The surface covered by this nanobody is a patch of helices and neighboring loops on a DUF7666 domain-containing protein from Actinomycetota. Aromatic and small nonpolar side chains lie there alongside polar and charged ones. All structures and binding effects described here are predictions from a model, not results of experiments.

Target sequence: MAGGVLIDVTDIDTYKVQDFIDFHGVAVEDGWAVVYKAVDDDLKSGRGFAYPIGETVTAKDWKPSKECGNGLHFGFRPAVARTYFEAATRFLECHVEVATMVALGDKVKAQSCRVIREVDLDGNAVES

Starting nanobody: QVQLVESGGGLVRTGGSLRLSCAASGSDVRFLIFKWYRQAPGLQREWIATIRLFGDVDYASSVEGRFTGSRENEETVYLYLNNLEPEDTAVYYCEVFNVRTEKDYWGQGTQVTVSS

Backbone model:
């Protein structure tokens, strides 16, 4: 690092929702966070749950704990979401409620999401 | 640019242990997710562990309980291989993904050989 100036991250805890949003630059509109899911060609996660575009998806196994698992999991960028599902071929923009989501460092989990559209790795809508 | 150096491989007896390391250098090494893979001759490369930005580690079921990943700092991670068996013989690769630049980098691999 030239110049010796660093972004001070000592007070940031990305297991706290507001810090997660601020540190990762997550867009929020009217209390909904814009997050991303990596899926296969059938719009299914690595756990086999389907994410049909235009629908609301709800996890039956939801636990609001800070532990991994139990709920729907999302990355703050499509390429970050891909790090959780190596075989993924498609990416979805999803919206989750900030008030109930759980921040887990470099990912977020939620009980439900709105599945908005398919995107490329840059987060841009995929047109047919 | 990020360069990766794996080390710590070698020959070990069944039941033995090794510590592999992966050290990253270059510009902006604060935002790396590290992954460990292995590839035995004639087989497909197998994912074995992911060490996240803030130290959480995910494991493949095949190695959970025997292998432990840890993050020493932003640029260096370890993989502890315990209770090794001959089927663990492989070249072990480190890969990193920089979440800010969205680029990934691979090391050259380090050989692990487990003898009976």
């Amino acid at each position: 690092m030239a110049g010796g100036v660093l972004i001070d991250v000592t007070d940031i805890d990305t297991y706290k929702v507001q810090d997660f949003i601020d540190f990762h630059g997550v867009a929020v509109e009217d209390g909904w966070a814009v997050v991303y899911k990596a899926v296969d060609d059938d719009l299914k996660s690595g756990r086999g749950f389907a994410y049909p575009i235009g629908e609301t998806v709800t996890a039956k196994d939801w636990k609001p704990s800070k532990e991994c698992g139990n709920g729907l999991h999302f990355g703050f960028r499509p390429a970050v979401a891909r790090t959780y599902f190596e075989a993924a071929t498609r990416f979805l923009e999803c919206h989750v409620e900030v008030a109930t989501m759980v921040a887990l460092g470099d990912k977020v989990k939620a009980q439900s999401c709105r599945v908005i559209r398919e995107v490329d790795l840059d987060g841009n809508a995929v047109e047919s | 640019q990020v360069q990766l150096v794996e080390s710590g491989g070698g020959l070990v007896r069944t039941g033995g242990s090794l510590r592999l390391s992966c050290a990253a250098s270059g510009s902006d090494v604060r935002f790396l997710i590290f992954k460990w893979y292995r590839q035995a001759p004639g087989l497909q490369r197998e994912w074995i562990a992911t060490i996240r930005l803030f130290g959480d580690v995910d494991y493949a079921s095949s190695v959970e309980g025997r292998f432990t990943g840890s993050r020493e700092n932003e640029e260096t991670v370890y993989l502890y291989l315990n209770n090794l068996e001959p089927e663990d013989t492989a070249v072990y690769y480190c890969e990193v993904f920089n979440v800010r630049t969205e680029k990934d980098y691979w090391g050259q691999g380090t050989q692990v050989t487990v003898s009976s």

Residues are numbered sequentially along each chain, not by an antibody scheme. Mutations are always in the binder, and each design is built on and compared with the incumbent, the best design so far. At the start, all three binding loops (CDR1, CDR2 and CDR3) touch the target.

What happens when R52K and D56E in CDR2 are combined with V99M and R100Q in CDR3?

Predicted binding is far weaker. In the incumbent, R52 hydrogen-bonds to target T83, including its backbone, D56 to target Y15, and R100 to the backbone of target F23, while V99 rests on target F76 and V80. The variant cannot be placed reliably, so no single mutation can be blamed, although keeping the CDR2 charges is evidently not enough.

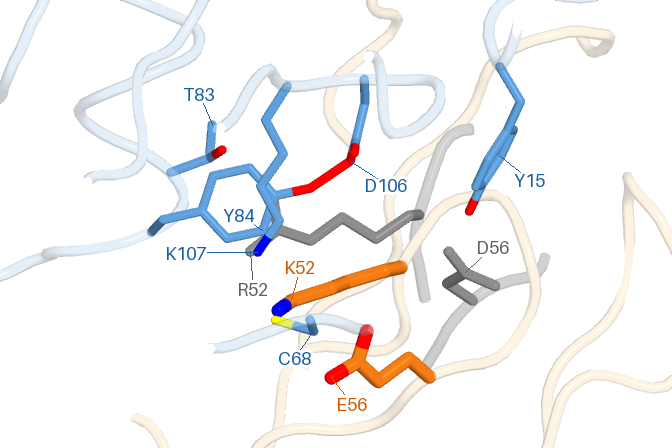
R52K and D56E, with old side chains in gray, new ones in orange, and target Y15, T83, Y84 and D106 in blue. Throughout, dashed lines are the polar contacts of just the one model drawn; only those that persist from model to model count as bonds in the text.

How does a design with R52F, F97L, V99L and R100D fare?

It underperforms badly in silico, with no dependable bound arrangement. Phenylalanine cannot make the hydrogen bonds of R52, leucine removes the F97 ring from target A79 and T83, and aspartate reverses the charge beside target F23. Any of these could contribute.

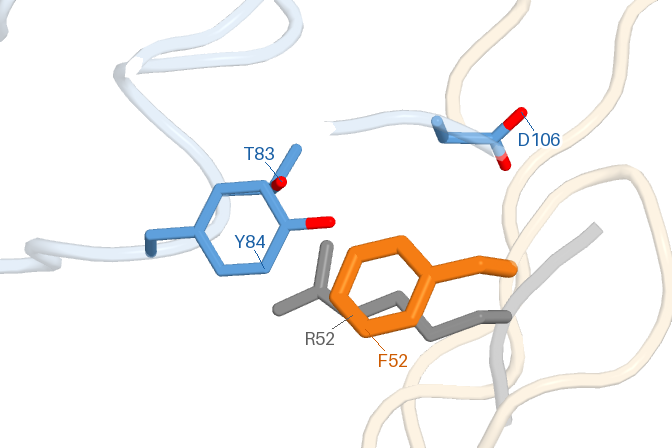
R52F beside target T83, Y84 and D106.

What is the effect of I33P in CDR1 together with R52Y, F54Q and D56S?

The set is predicted to be very harmful. I33 only grazes target T83 and D106, but proline may distort its loop. The other mutations alter the hydrogen-bonding groups at 52 and 56 and take the F54 ring off target T14 and G105. What contacts replace these is uncertain.

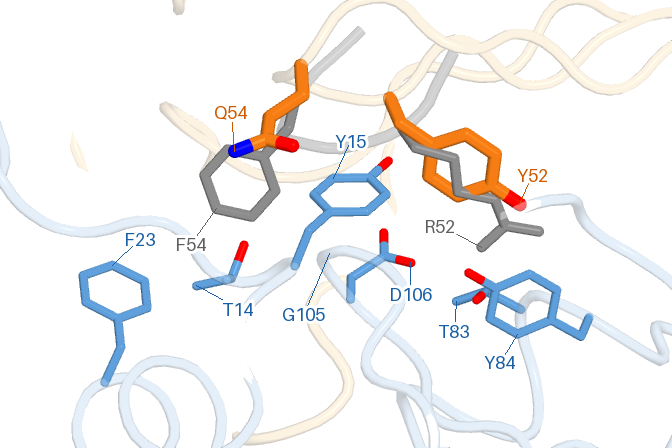
F54Q and R52Y, overlaid on the earlier design's pose, near target T14, T83, Y84 and G105.

Does D58E, alone in CDR2, change anything?

It is predicted to be harmless but no real help, so the starting design remains the incumbent. D58 hardly reaches target Y84, whereas glutamate, longer by one carbon, lies against it. That added contact makes no clear difference by itself.

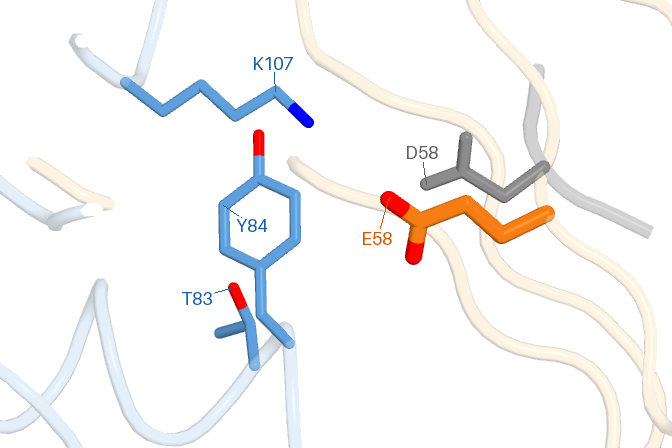
D58E with target T83, Y84 and K107.

What if D58E is accompanied by R52H, F54H and V99I?

Predicted binding is stronger, and this design becomes the incumbent, carrying all four mutations forward. H52 keeps the hydrogen bond to the backbone of target T83, packs against target T83 and Y84, and hydrogen-bonds to that tyrosine. H54 meets target C68 instead of T14 and G105. E58 lies against target Y84, and I99 covers target F76 and V80 while also reaching D106.

The binder shifts as well, bringing its framework W47 onto target E86 and drawing its E102 off target A79. A compact, polar ring at 52 may suit this helical surface, but the gain belongs to the set as a whole.

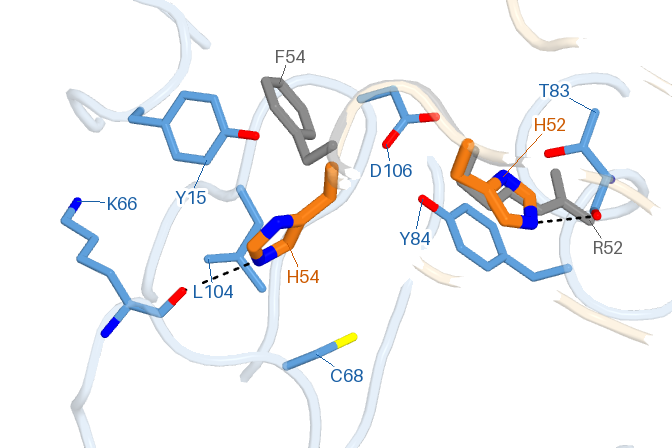
F54H and R52H near target C68, T83 and Y84, with the old binder overlaid on the new pose.

How do F31L, D56Y, I99W and R100S affect this incumbent?

They are predicted to be severely harmful, and the model finds no convincing fit. Both F31 and R100 lean on target F23, and both become smaller. Meanwhile, bulky rings replace D56, now against target C68, and I99. Lost packing in one place and crowding in another are plausible causes.

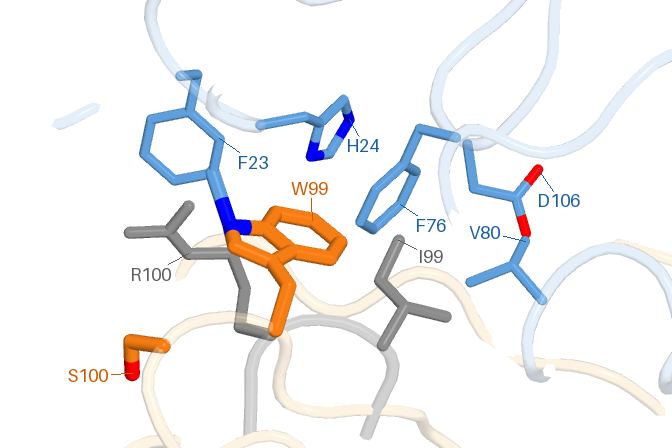
I99W and R100S with target F23, H24, F76 and V80.

What follows from R30K, K35S, L53T and I99E?

Much weaker predicted binding follows. Serine cannot keep the K35 salt bridge to target E86, and threonine shortens the side chain at 53 that meets target D106. Glutamate at 99 would put a charge on nonpolar target F76 and V80, near acidic D106. That looks costly, though the variant's placement is too uncertain to confirm it.

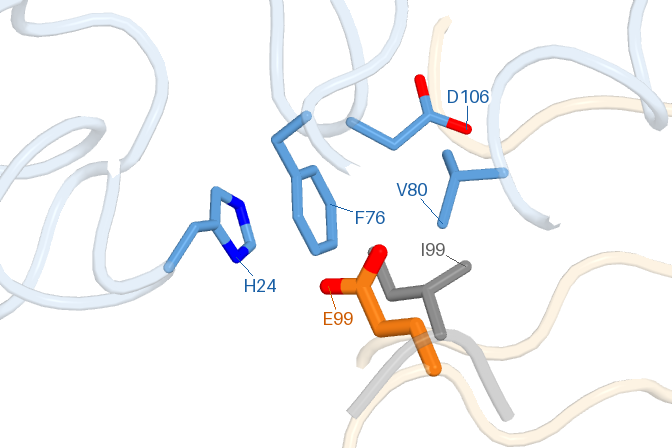
I99E, overlaid on the earlier design's pose, among target H24, F76, V80 and D106.

Where do R30V, H52E, E58I and F97L leave the binder?

It underperforms the incumbent by a wide margin in silico and has no well-defined position. H52 and E58 normally share target Y84, while F97 covers target A79, V80 and T83. Losing the rings at 52 and 97 may loosen the hold on this helix. R30 has only a glancing contact with target I12 to lose.

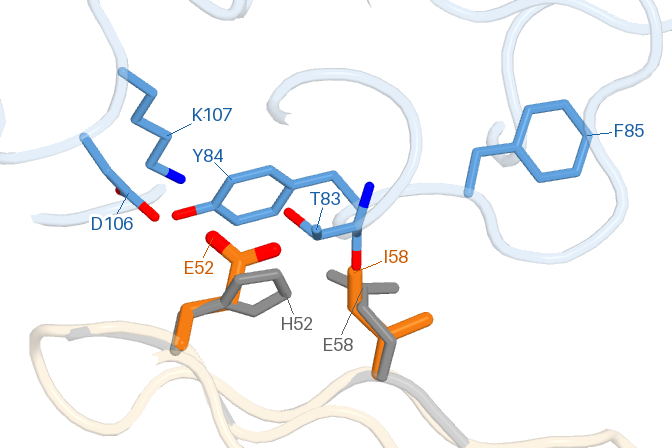
H52E and E58I, overlaid on the earlier design's pose, by target T83, Y84 and K107.

What comes of combining F31G, H52Y, D56F and E102D?

Predicted binding weakens sharply, leaving no trustworthy new contacts to inspect. Glycine removes the side chain that meets target F23, and larger rings must fit near target T83, Y84 and C68. Aspartate retains the charge of E102 but may be too short for its salt bridge to target R77.

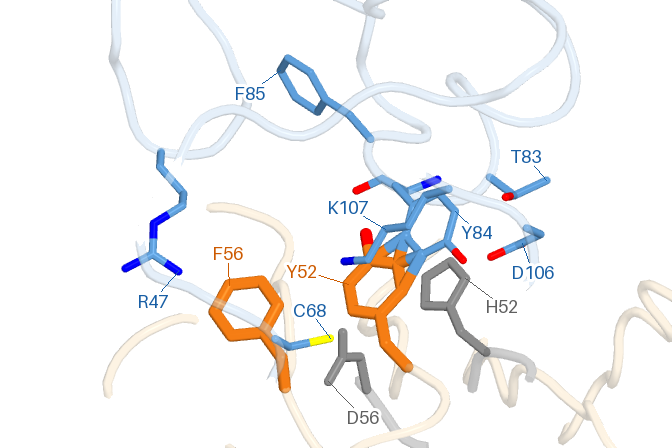
H52Y and D56F with target C68, T83, Y84 and K107.

How does the model respond to F31I, T50V, L53M and F97R?

It predicts that they are very harmful, and it cannot settle on a complex. Arginine brings a charge to the largely nonpolar seat of F97 on target A79, V80 and T83, a likely mismatch. However, packing on target F23 and D106 could also suffer, and T50, which brushes target T83 and E86, loses its hydroxyl.

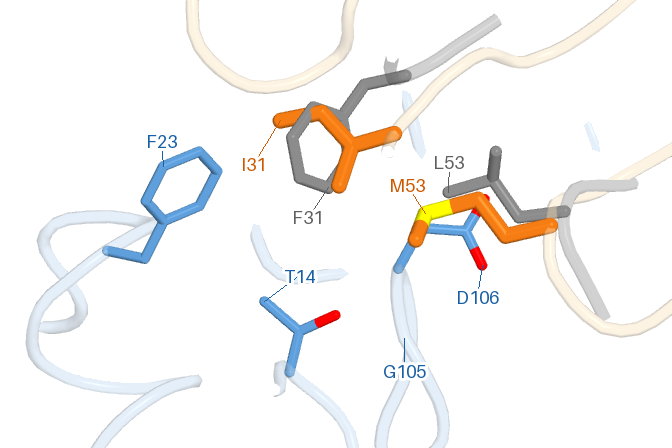
L53M and F31I near target T14, F23, G105 and D106.

Are F31Y, K35R, R100H and E102Y predicted to be helpful, harmless or harmful?

Harmful, and greatly so. Tyrosine at 102 cannot form the salt bridge with target R77, and histidine at 100 may fall short of the backbone of target F23. Position 31 stays aromatic and 35 stays positive, but without a reliable structure even these milder mutations cannot be cleared.

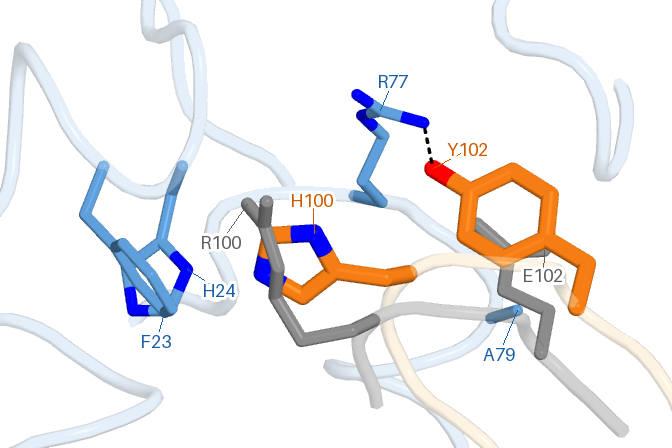
E102Y and R100H with target F23, H24, R77 and A79.

What do R30T, L53M, I99G and R100N do together?

They make predicted binding far weaker, with no clear docking geometry. Glycine leaves nothing to fill the place of I99 against target F76, V80 and D106, and it may make CDR3 more flexible. Asparagine offers less reach toward target F23 than R100. The roles of the mutations at 30 and 53 cannot be separated from these.

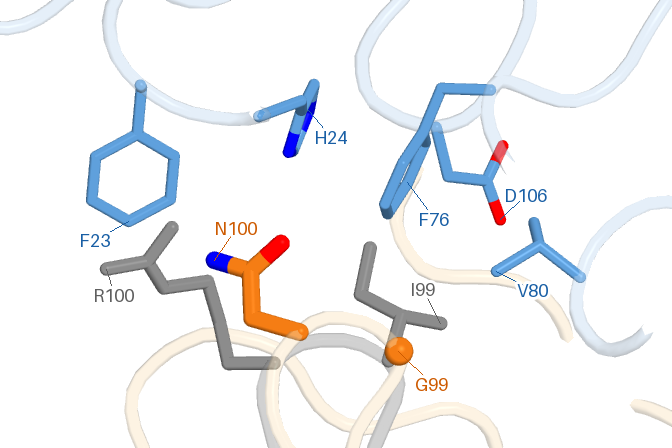
R100N and I99G beside target F23, F76, V80 and D106.

How does a design carrying R30S, I33V, E58V and E102K compare?

In silico it underperforms heavily, and its placement is unresolved. Lysine at 102 would face target R77 with a like charge, probably turning attraction into repulsion. The valines also shorten the side chains with which I33 touches target T83 and E58 touches target Y84.

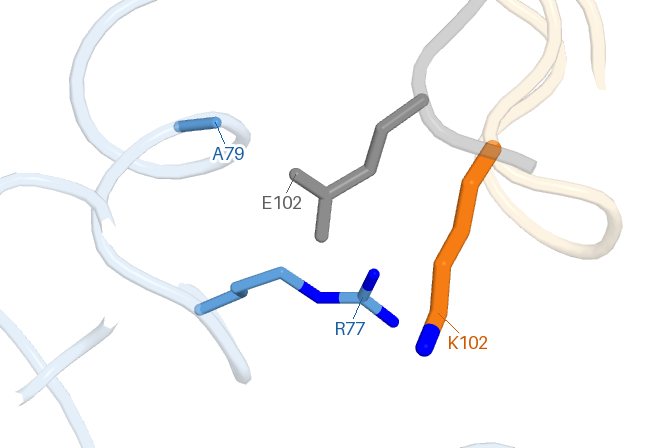
E102K with target R77 and A79.

What results from H52L, H54R and D56S in CDR2, plus the reversion I99V?

The combination is predicted to be highly harmful and yields no credible complex. A leucine side chain cannot reproduce the hydrogen bonds from H52 to target T83 and Y84, and H54 and D56, both against target C68, are replaced. Since valine at 99 packs on the target in the starting design, the CDR2 mutations seem the likelier cause.

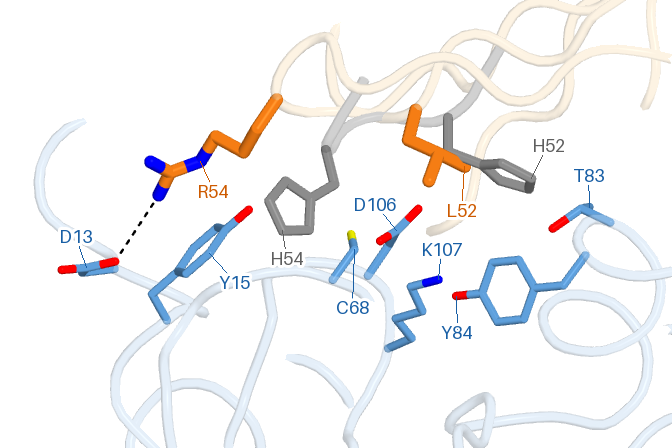
H54R and H52L near target Y15, C68, T83 and Y84.

What is the net effect of R30I, F31Y, D56E and E102Q?

Predicted binding is much weaker, although here the new contacts can be read. Y31 still lies on target F23, and E56 trades packing on target C68 for a salt bridge with target K107. I30 has no stable contact, and Q102 only skims target R77 and A79. The lost salt bridge to target R77 may matter more than the new one, but the contacts do not clearly explain so large a drop.

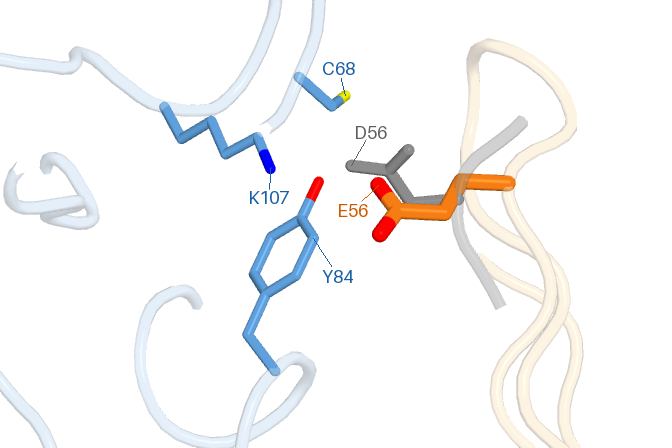
D56E with target C68, Y84 and K107.

How do K35R, L53F, I99T and E102G perform?

They underperform severely in silico, without a reliable binding mode. Glycine removes the partner of target R77, and threonine brings a hydroxyl to nonpolar target F76 and V80. The larger side chains at 35 and 53 may also fit poorly against target E86 and D106.

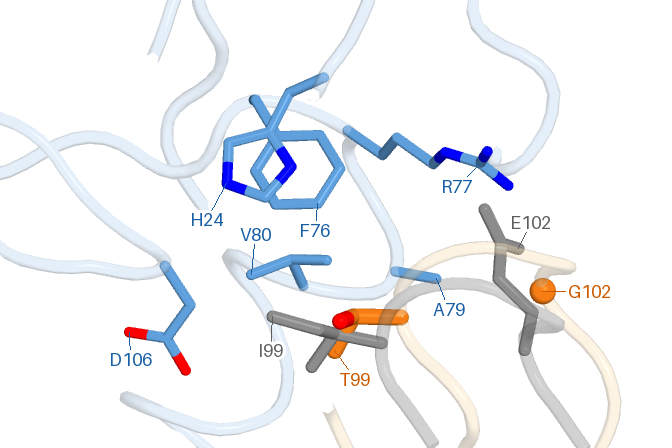
I99T and E102G near target F76, R77, A79 and V80.

What does T50N in CDR2 do on its own?

It is predicted to be helpful, and this design becomes the incumbent. Where T50 makes only faint contact, N50 hydrogen-bonds to the backbone of target T83 and to target E86. The gain can be assigned to this mutation, probably because the amide reaches polar partners that the shorter threonine cannot.

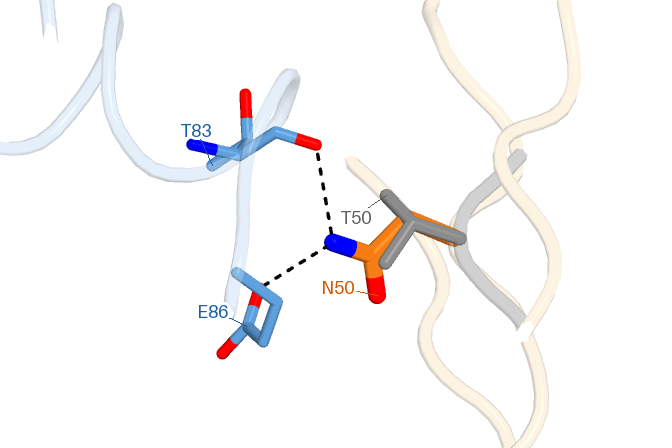
T50N with target T83 and E86.

The best design overall therefore carries T50N, R52H, F54H, D58E and V99I. Its predicted binding is far stronger than that of the starting nanobody, and its interface is modelled with moderate confidence.

Final sequence: QVQLVESGGGLVRTGGSLRLSCAASGSDVRFLIFKWYRQAPGLQREWIANIHLHGDVEYASSVEGRFTGSRENEETVYLYLNNLEPEDTAVYYCEVFNIRTEKDYWGQGTQVTVSS

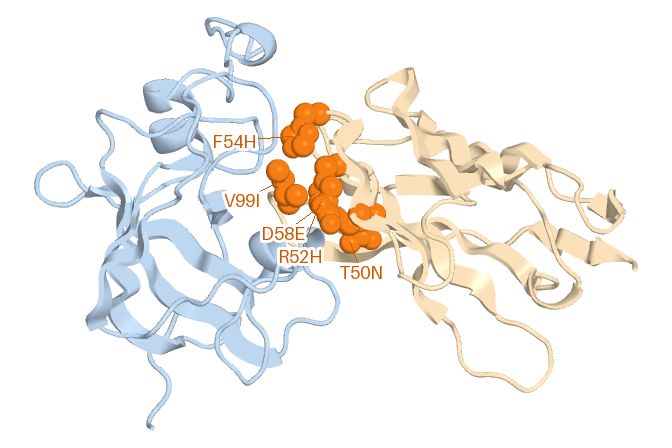
The whole final complex, with the target in pale blue, the binder in pale orange and side chains that differ from the start as orange spheres.

The predictions favor a binder that meets target T83, Y84 and E86 with well-placed polar groups. Asparagine at 50 has the most direct support, and it shares the backbone of target T83 with H52. In the final model, H52 and E58 pack against target Y84 while H54 hydrogen-bonds to it. K35 supplies a positive partner for target E86, with W47 packed alongside.

The neighboring surface appears to prefer nonpolar side chains: F97 on target A79 and T83, I33 on target T83, and a medium-sized branched residue such as I99 on target F76 and V80. Target F23 is met by an aromatic ring at 31 and by R100, which also bonds to its backbone. Target R77 pairs with glutamate at 102.

The predictions disfavor designs that remove or reverse the charge at 102, put a charge at 97 or 99, make 99 very large or very small, or replace 52 with a nonpolar or bulky aromatic residue. These cautions are inferences, since each such mutation is seen only in company with others.